The binder covers a helix on TUZN_2185, a UPF0248 protein from Thermoproteus, along with a neighbouring strand and nearby loops. The helix presents a tryptophan among asparagines, lysines and leucines, while the strand offers glutamates and an isoleucine.

Target sequence: MVNPIRNILNKLKWTGQRGSIVYINRGSPGDVAEISTEDLEEIGRGGFTTKSGAYIPYHRVVEIRDGEGRTLLKRRR

The binder is a nanobody, which starts as: QLQLVETGGGLVKPGGSLRLSCVVSGFTISTSEMAWVRQAPGKELEWVSSIDGKSGDIYYEDSVKGRFTISTDNAKNTLYLQMSSLKPEDTAVYYCARRSGSGFFSRRENIHWGQGTQVTVSS

The two are predicted to dock like this:
Amino acid sequence: MVNPIRNILNKLKWTGQRGSIVYINRGSPGDVAEISTEDLEEIGRGGFTTKSGAYIPYHRVVEIRDGEGRTLLKRRR
Amino acid sequence: QLQLVETGGGLVKPGGSLRLSCVVSGFTISTSEMAWVRQAPGKELEWVSSIDGKSGDIYYEDSVKGRFTISTDNAKNTLYLQMSSLKPEDTAVYYCARRSGSGFFSRRENIHWGQGTQVTVSS
């Protein structure tokens, strides 16, 4: 099974590139939140954890951008 | 002094196999995050596979999954990449890489690289 989000995150990790992730977050303005890849702790099979202790499943991710603001992945929402 | 030395590259026909080796010194693979990264001519760096030497967790880029196998020999302080079913698009310089930081992401300067070994897949 292909997991493009995990692939993109490993690409950023091992090429030393910064990026950002936009995910669904009920209660935040617009029901989304954005986190820098510098604030990630671990990635797993189904989602990732942040340095603040949150766990975000991959299905909540709506966009990933690189350090230049270019979209690497975007889902319709 | 950290050192990573890749060997095992060469010219191979499509469908062929190669095993790359990366002998390291100045650190222990079993306590490091290690990876293979490649760069084709005129292209950006592409992550291929990684292993967390402490936990044993292994990850593959989707296009190589099922064809490439990453492994370590801790007694020899050596990282391997067994490549099979090679395709022309696998042609690249392959680099062994090590991360020294904690957490998921490090800046590029915290990733240590070898000098690379050329893999060419051509008829």

All structures and outcomes here are computed rather than measured. Numbering is sequential along each chain and follows no antibody scheme. Substitutions are always in the binder, and each variant is compared with its parent, the best design so far.

## Position 105

What does F105T do in CDR3, where the phenylalanine rests against target E38?

The variant scores level with the parent and is not kept. T105 only grazes target K13, while binder F104 gains contact with target L12 and binder S106 with target R18. These neighbours may make up for the lost ring.

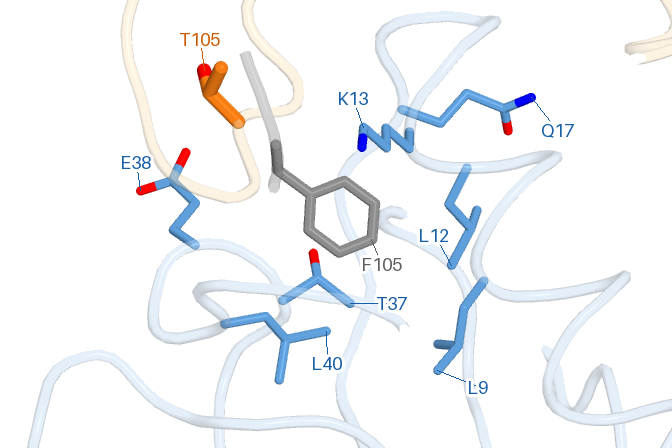
F105T, with the old side chain gray, the new one orange, and target residues including K13 and E38 blue. These views use one predicted model apiece and draw its polar contacts as dashes; the text counts only contacts that most of the models share.

## Positions 33 and 100

Binder E33 in CDR1 forms a salt bridge with target K13 and touches target W14, while S100 in CDR3 has no steady partner. How does E33Y/S100D fare?

It underperforms in silico, and no reliable pose emerges. Losing the salt bridge may contribute, but the two substitutions cannot be judged apart here.

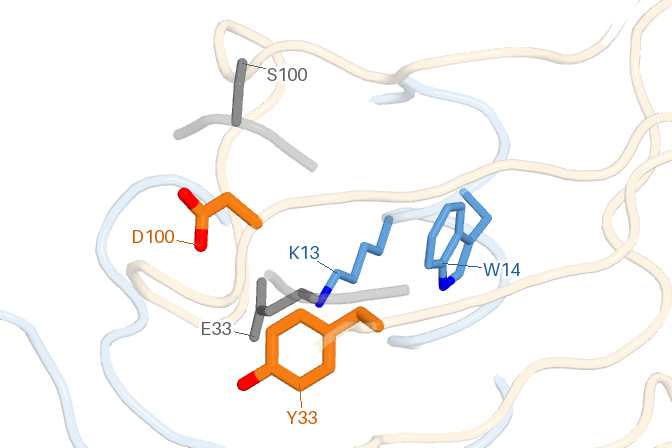
E33Y/S100D beside target K13 and W14.

## Positions 35 and 108

What follows from A35V/R108V, given that binder A35 lies against target W14 and binder R108 brushes target G16?

The calculation disfavors the pair and cannot place the binder with confidence. A branched valine might crowd the tryptophan, though removing the arginine could also matter.

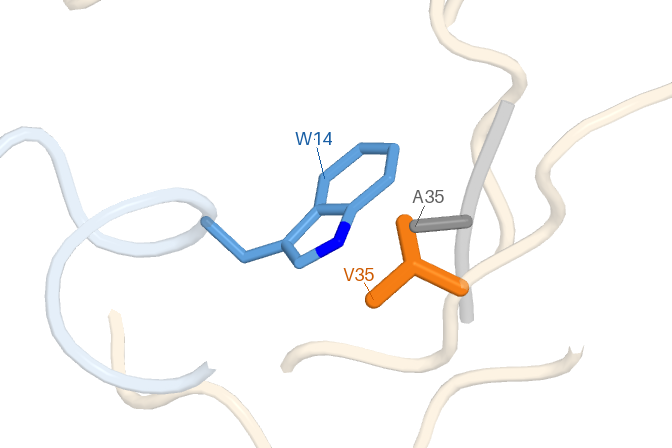
A35V next to target W14.

## Positions 33 and 99

Binder E33 pairs with target K13, whereas R99 in CDR3 holds a positive charge against that lysine. Both touch target W14. What happens with E33Y/R99Y?

This variant is predicted to bind better and becomes the parent. Both tyrosines lie against target K13 and W14, and Y33 hydrogen-bonds to target N10. Binder S106 and the backbone of binder F104 gain hydrogen bonds to target K13. The rings probably suit the tryptophan and the lysine's hydrocarbon stem, with the charge repulsion removed as well.

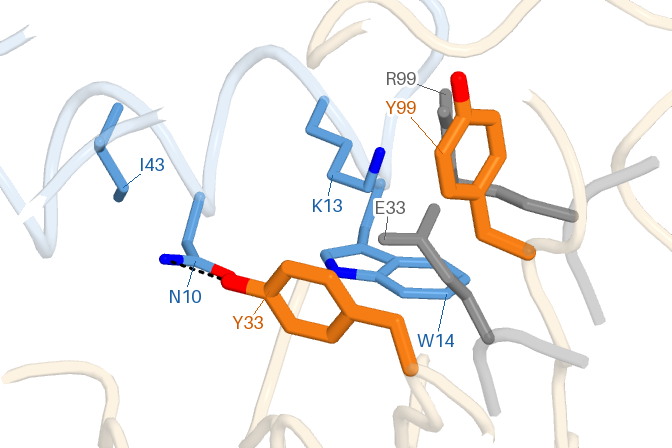
E33Y/R99Y with target N10, K13, W14 and I43.

## Position 57

In this parent, D57 in CDR2 makes a salt bridge with target R6. What does the charge reversal D57K do?

It scores far below the parent, leaving the binding geometry uncertain. A likely cause is that attraction to the arginine turns into repulsion.

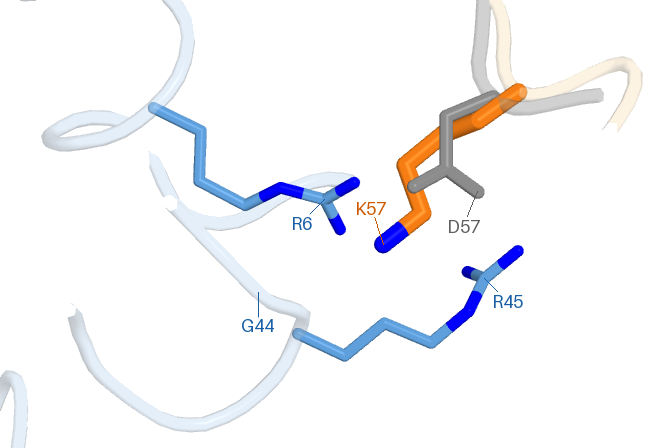
D57K laid onto the parent's pose, near target R6, G44 and R45.

## Positions 50 and 59

In CDR2, S50 hydrogen-bonds to target N10 and W14, and Y59 covers target V2, R6 and N10. How does S50G/Y59N compare?

Predicted binding is much worse, with no dependable model of the complex. Shrinking both side chains presumably gives up hydrogen bonding and packing along the helix together.

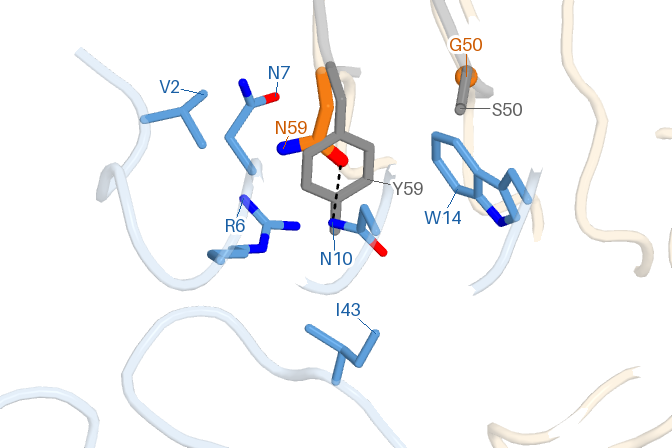
S50G/Y59N with target residues including V2, R6, N10 and W14.

## Positions 104 and 106

Binder F104 nestles among target L9, K13, L40 and I43, and binder S106 hydrogen-bonds to target K13. What is the effect of F104Y/S106W?

The variant scores below the parent. Y104 keeps target K13, I43 and a backbone bond to target E41, but loses both leucines. W106 touches target K13 without the hydrogen bond, and binder F105 leaves target R18. The added hydroxyl may be a poor match for the greasy patch, or the tryptophan may displace the loop.

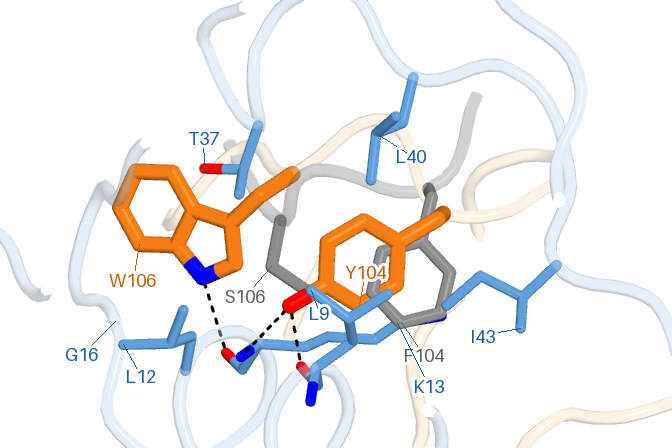
F104Y/S106W amid target residues including L9, K13, L40 and I43.

## Positions 33 and 103

Binder Y33 bonds to target N10, while G103 in CDR3 skims target K13, L40, E41 and K51. Where does Y33F/G103E land?

The calculation finds little difference, so the parent stays. F33 still meets target K13 and W14 but lacks the hydrogen bond. E103 gains a salt bridge to target K51 while approaching the negative charge of target E41, and the contacts of binder F104 and F105 shift. Gains and losses may cancel.

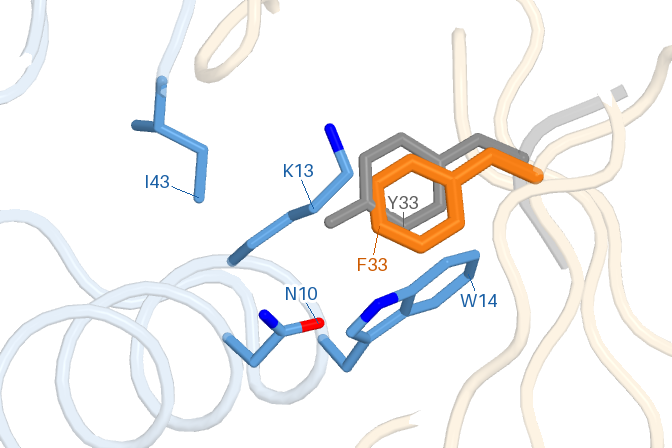
Y33F with target N10, K13, W14 and I43.

## Positions 99 and 111

Binder Y99 presses against target K13 and W14, which binder I111 only just reaches. What comes of Y99V/I111R?

It is strongly disfavored by the calculation, and its placement is unresolved. Valine probably covers less than the ring does, and the arginine may bring positive charge too near target K13.

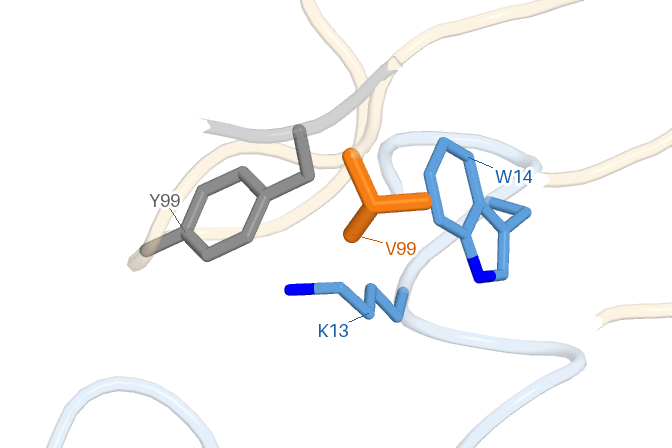
Y99V laid onto the parent's pose, beside target K13 and W14.

## Position 99

What if Y99R alone returns arginine to the place where tyrosine meets target K13 and W14?

The variant underperforms by a wide margin in silico and yields no trustworthy pose. It is the starting design plus E33Y, so that substitution alone cannot explain the earlier gain. Alongside Y33, position 99 appears to need tyrosine's neutral ring next to the target lysine.

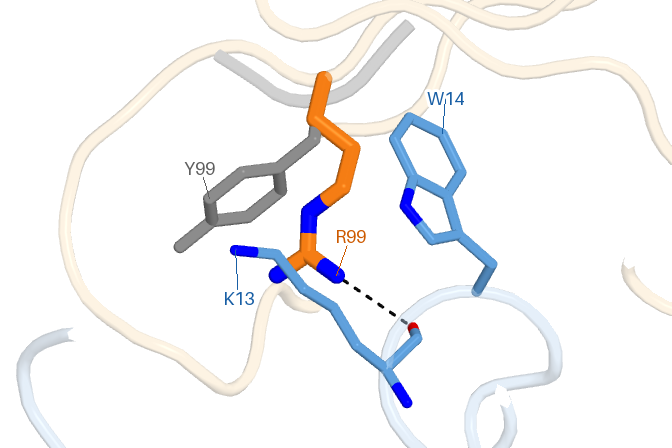
Y99R beside target K13 and W14.

## Positions 52 and 110

Neither D52 in CDR2 nor N110 in CDR3 holds a lasting target contact. How does D52N/N110D perform?

It outperforms the parent in silico and is carried forward. N52 hydrogen-bonds to target E42, while D110 remains without a partner. Binder E61 gains a salt bridge to target K11, although binder Y33, D57 and Y60 lose their bonds to target N10, R6 and N7, respectively. A neutral amide plausibly suits the target glutamate better than an acid does, but N110D may contribute too.

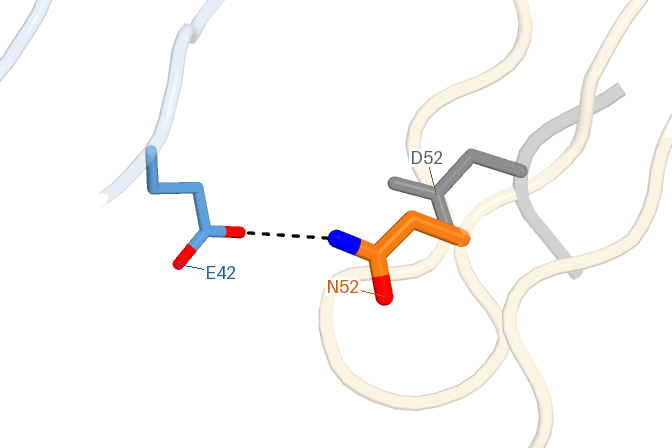
D52N with target E42.

## Positions 50 and 99

Binder S50 bonds to target N10 and adjoins target W14, and binder Y99 covers target K13 and W14. What does S50L/Y99W bring?

It scores far below the parent, with no settled binding arrangement. Leucine cannot supply the serine's hydrogen bond, and either larger side chain could overfill the space around target W14.

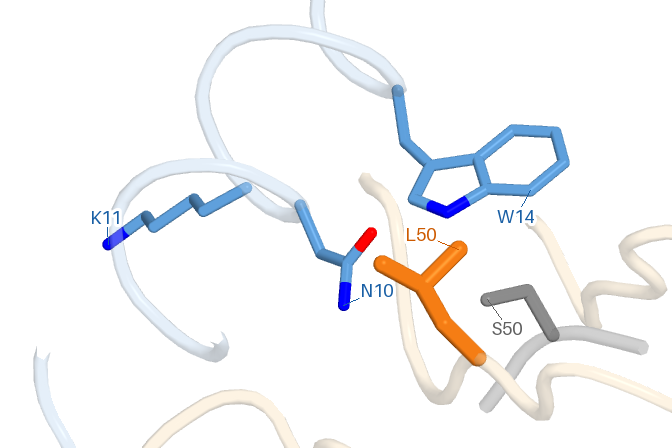
S50L near target N10, K11 and W14.

## Positions 34 and 57

Binder M34 makes marginal contact with target W14, and binder D57 now sits near the like charge of target E42. How does M34I/D57Q turn out?

It is predicted to bind worse. I34 stays marginal, Q57 brushes target I43 and R45, and binder S50 and N52 lose their hydrogen bonds to target N10 and E42. Any relief from repulsion seems outweighed by disturbance of CDR2, which either substitution could cause.

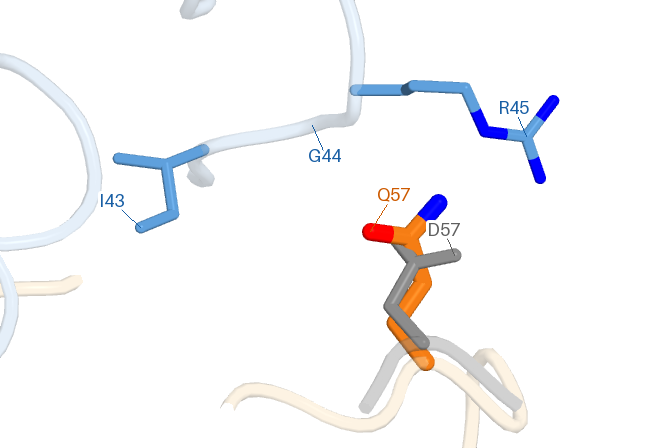
D57Q beside target I43, G44 and R45.

## Positions 50 and 59 on another parent

Binder Y59 now contacts target R6, N10 and I43 and bonds to the backbone of that isoleucine, while binder S50 still meets target N10 and W14. What does S50G/Y59N do here?

Again the calculation strongly disfavors it and finds no convincing pose. The same result on different parents suggests that at least one of these side chains is central to the interface.

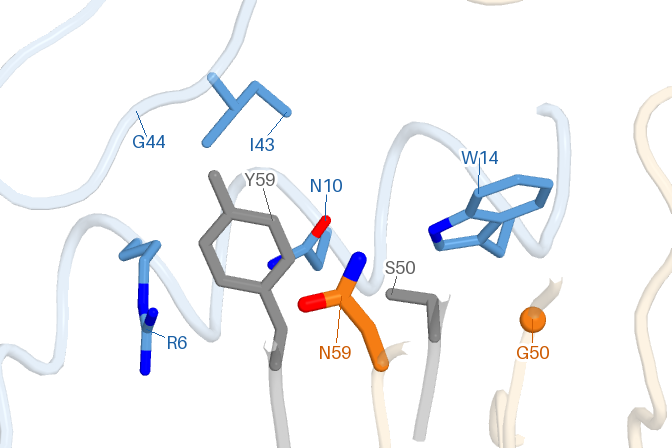
S50G/Y59N with target R6, N10, W14, I43 and G44.

## Position 101

G101 in CDR3 has no consistent contact with the target. What is the result of G101R?

The variant underperforms in silico. R101 finds no steady partner either. Binder E61 loses its salt bridge to target K11, while binder Y60 and I111 gain contacts with target N7 and W14. These distant changes do not clearly explain the result.

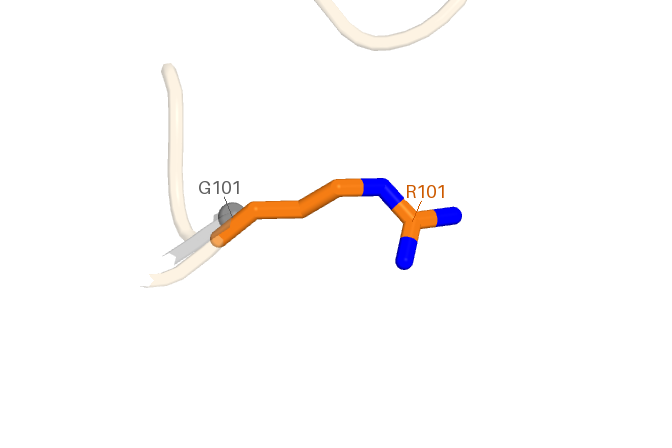
G101R, with no target residue close enough to be drawn.

## Larger residues at 50 and 59

Binder S50 sits by target N10 and W14, and binder Y59 spans target R6, N10 and I43. How does S50M/Y59W fare?

Its predicted binding falls sharply, and the complex cannot be modelled reliably. Since both shrinking and enlarging this pair are disfavored, the site probably calls for a close match in shape and hydrogen bonding.

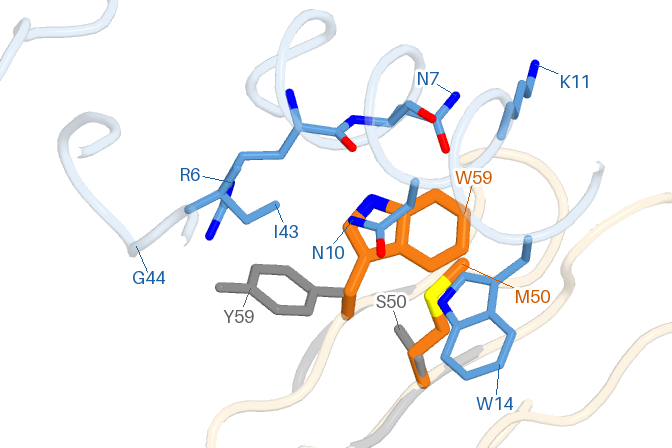
S50M/Y59W laid onto the parent's pose, with target residues including R6, N10, W14 and I43.

## Another pairing at 50 and 99

What happens when S50I/Y99W replaces the serine bonded to target N10 and the tyrosine against target K13 and W14?

The variant scores far below the parent and has no well-defined pose. As with leucine, crowding or a lost hydrogen bond is plausible. Both variants contain Y99W, however, so position 50 cannot be singled out.

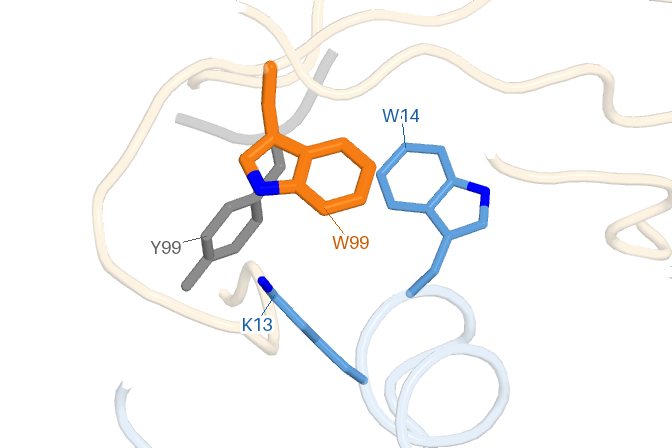
Y99W beside target K13 and W14.

## Position 106

Binder S106 touches target K13 and hydrogen-bonds to its backbone and side chain. What does S106G do?

It is favored by the calculation and becomes the parent. The G106 backbone bonds to target R18, binder F105 trades target E38 for target L9 and L12, and binder Y60 regains its backbone bond to target N7. Glycine's flexibility may let the loop settle its phenylalanine onto a more hydrophobic surface.

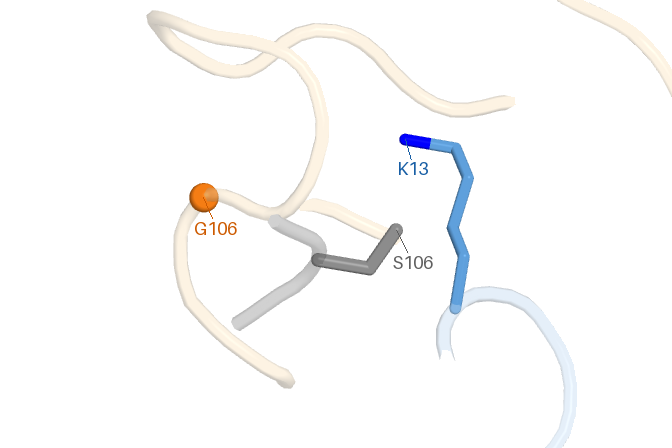
S106G next to target K13.

## Position 59

Binder Y59 lies across target R6, N10 and I43. What follows from Y59R?

The variant is predicted to bind far worse, and its position on the target is uncertain. This single substitution points to the tyrosine's importance. Arginine probably sacrifices the ring's packing while putting positive charge beside target R6.

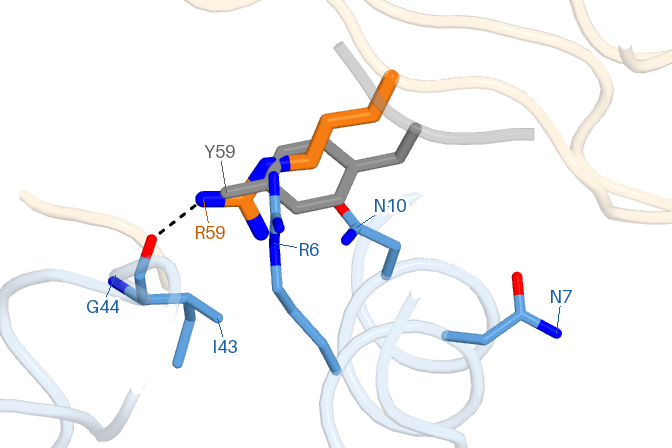
Y59R with target R6, N7, N10, I43 and G44.

## The resulting design

The best design overall carries E33Y/D52N/R99Y/S106G/N110D. It scores far above the starting design, and its interface is predicted with confidence.

Final sequence: QLQLVETGGGLVKPGGSLRLSCVVSGFTISTSYMAWVRQAPGKELEWVSSINGKSGDIYYEDSVKGRFTISTDNAKNTLYLQMSSLKPEDTAVYYCARYSGSGFFGRREDIHWGQGTQVTVSS

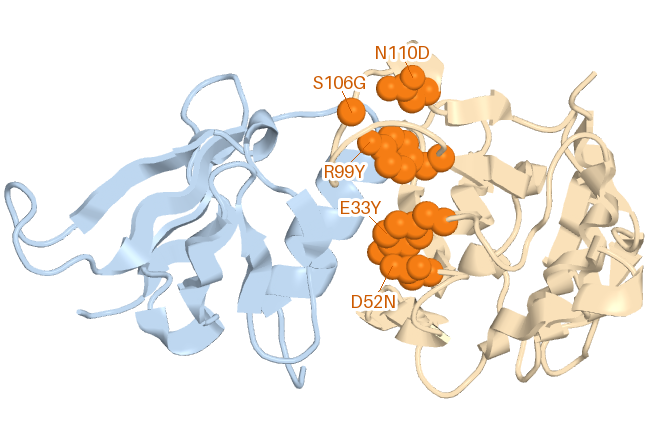
The final complex, with the target pale blue, the binder pale orange and the side chains that differ from the start as orange spheres.

The predictions favor a snug, uncharged enclosure for target W14 and the stem of target K13. Binder Y33 and Y99 cover both, and binder A35, W47, S50, A97 and I111 complete the wall around the tryptophan. Tyrosine is the preferred residue among those tried at 99, while phenylalanine appears tolerable at 33, at least alongside G103E.

In CDR2, they favor a small hydrogen-bonding serine at 50 facing target N10, and tyrosine at 59 spanning helix and strand. The preferred design also has a neutral amide at 52 facing target E42, tested only together with N110D. In CDR3, F104 fills the hydrophobic patch of target L9, L40 and I43 while its backbone pairs with target L40 and E41. Glycine is favored at 106, with binder F105 lying on target L9 and L12.

The calculations argue against positive charge at binder positions 57, 59 and 99, near the target's basic helix, and against arginine at 101. On the less direct evidence of paired substitutions, they also discourage extra bulk at 35, 50, 59 and 99, trimming 50, 59 or 99, and combining a hydroxyl at 104 with a large residue at 106.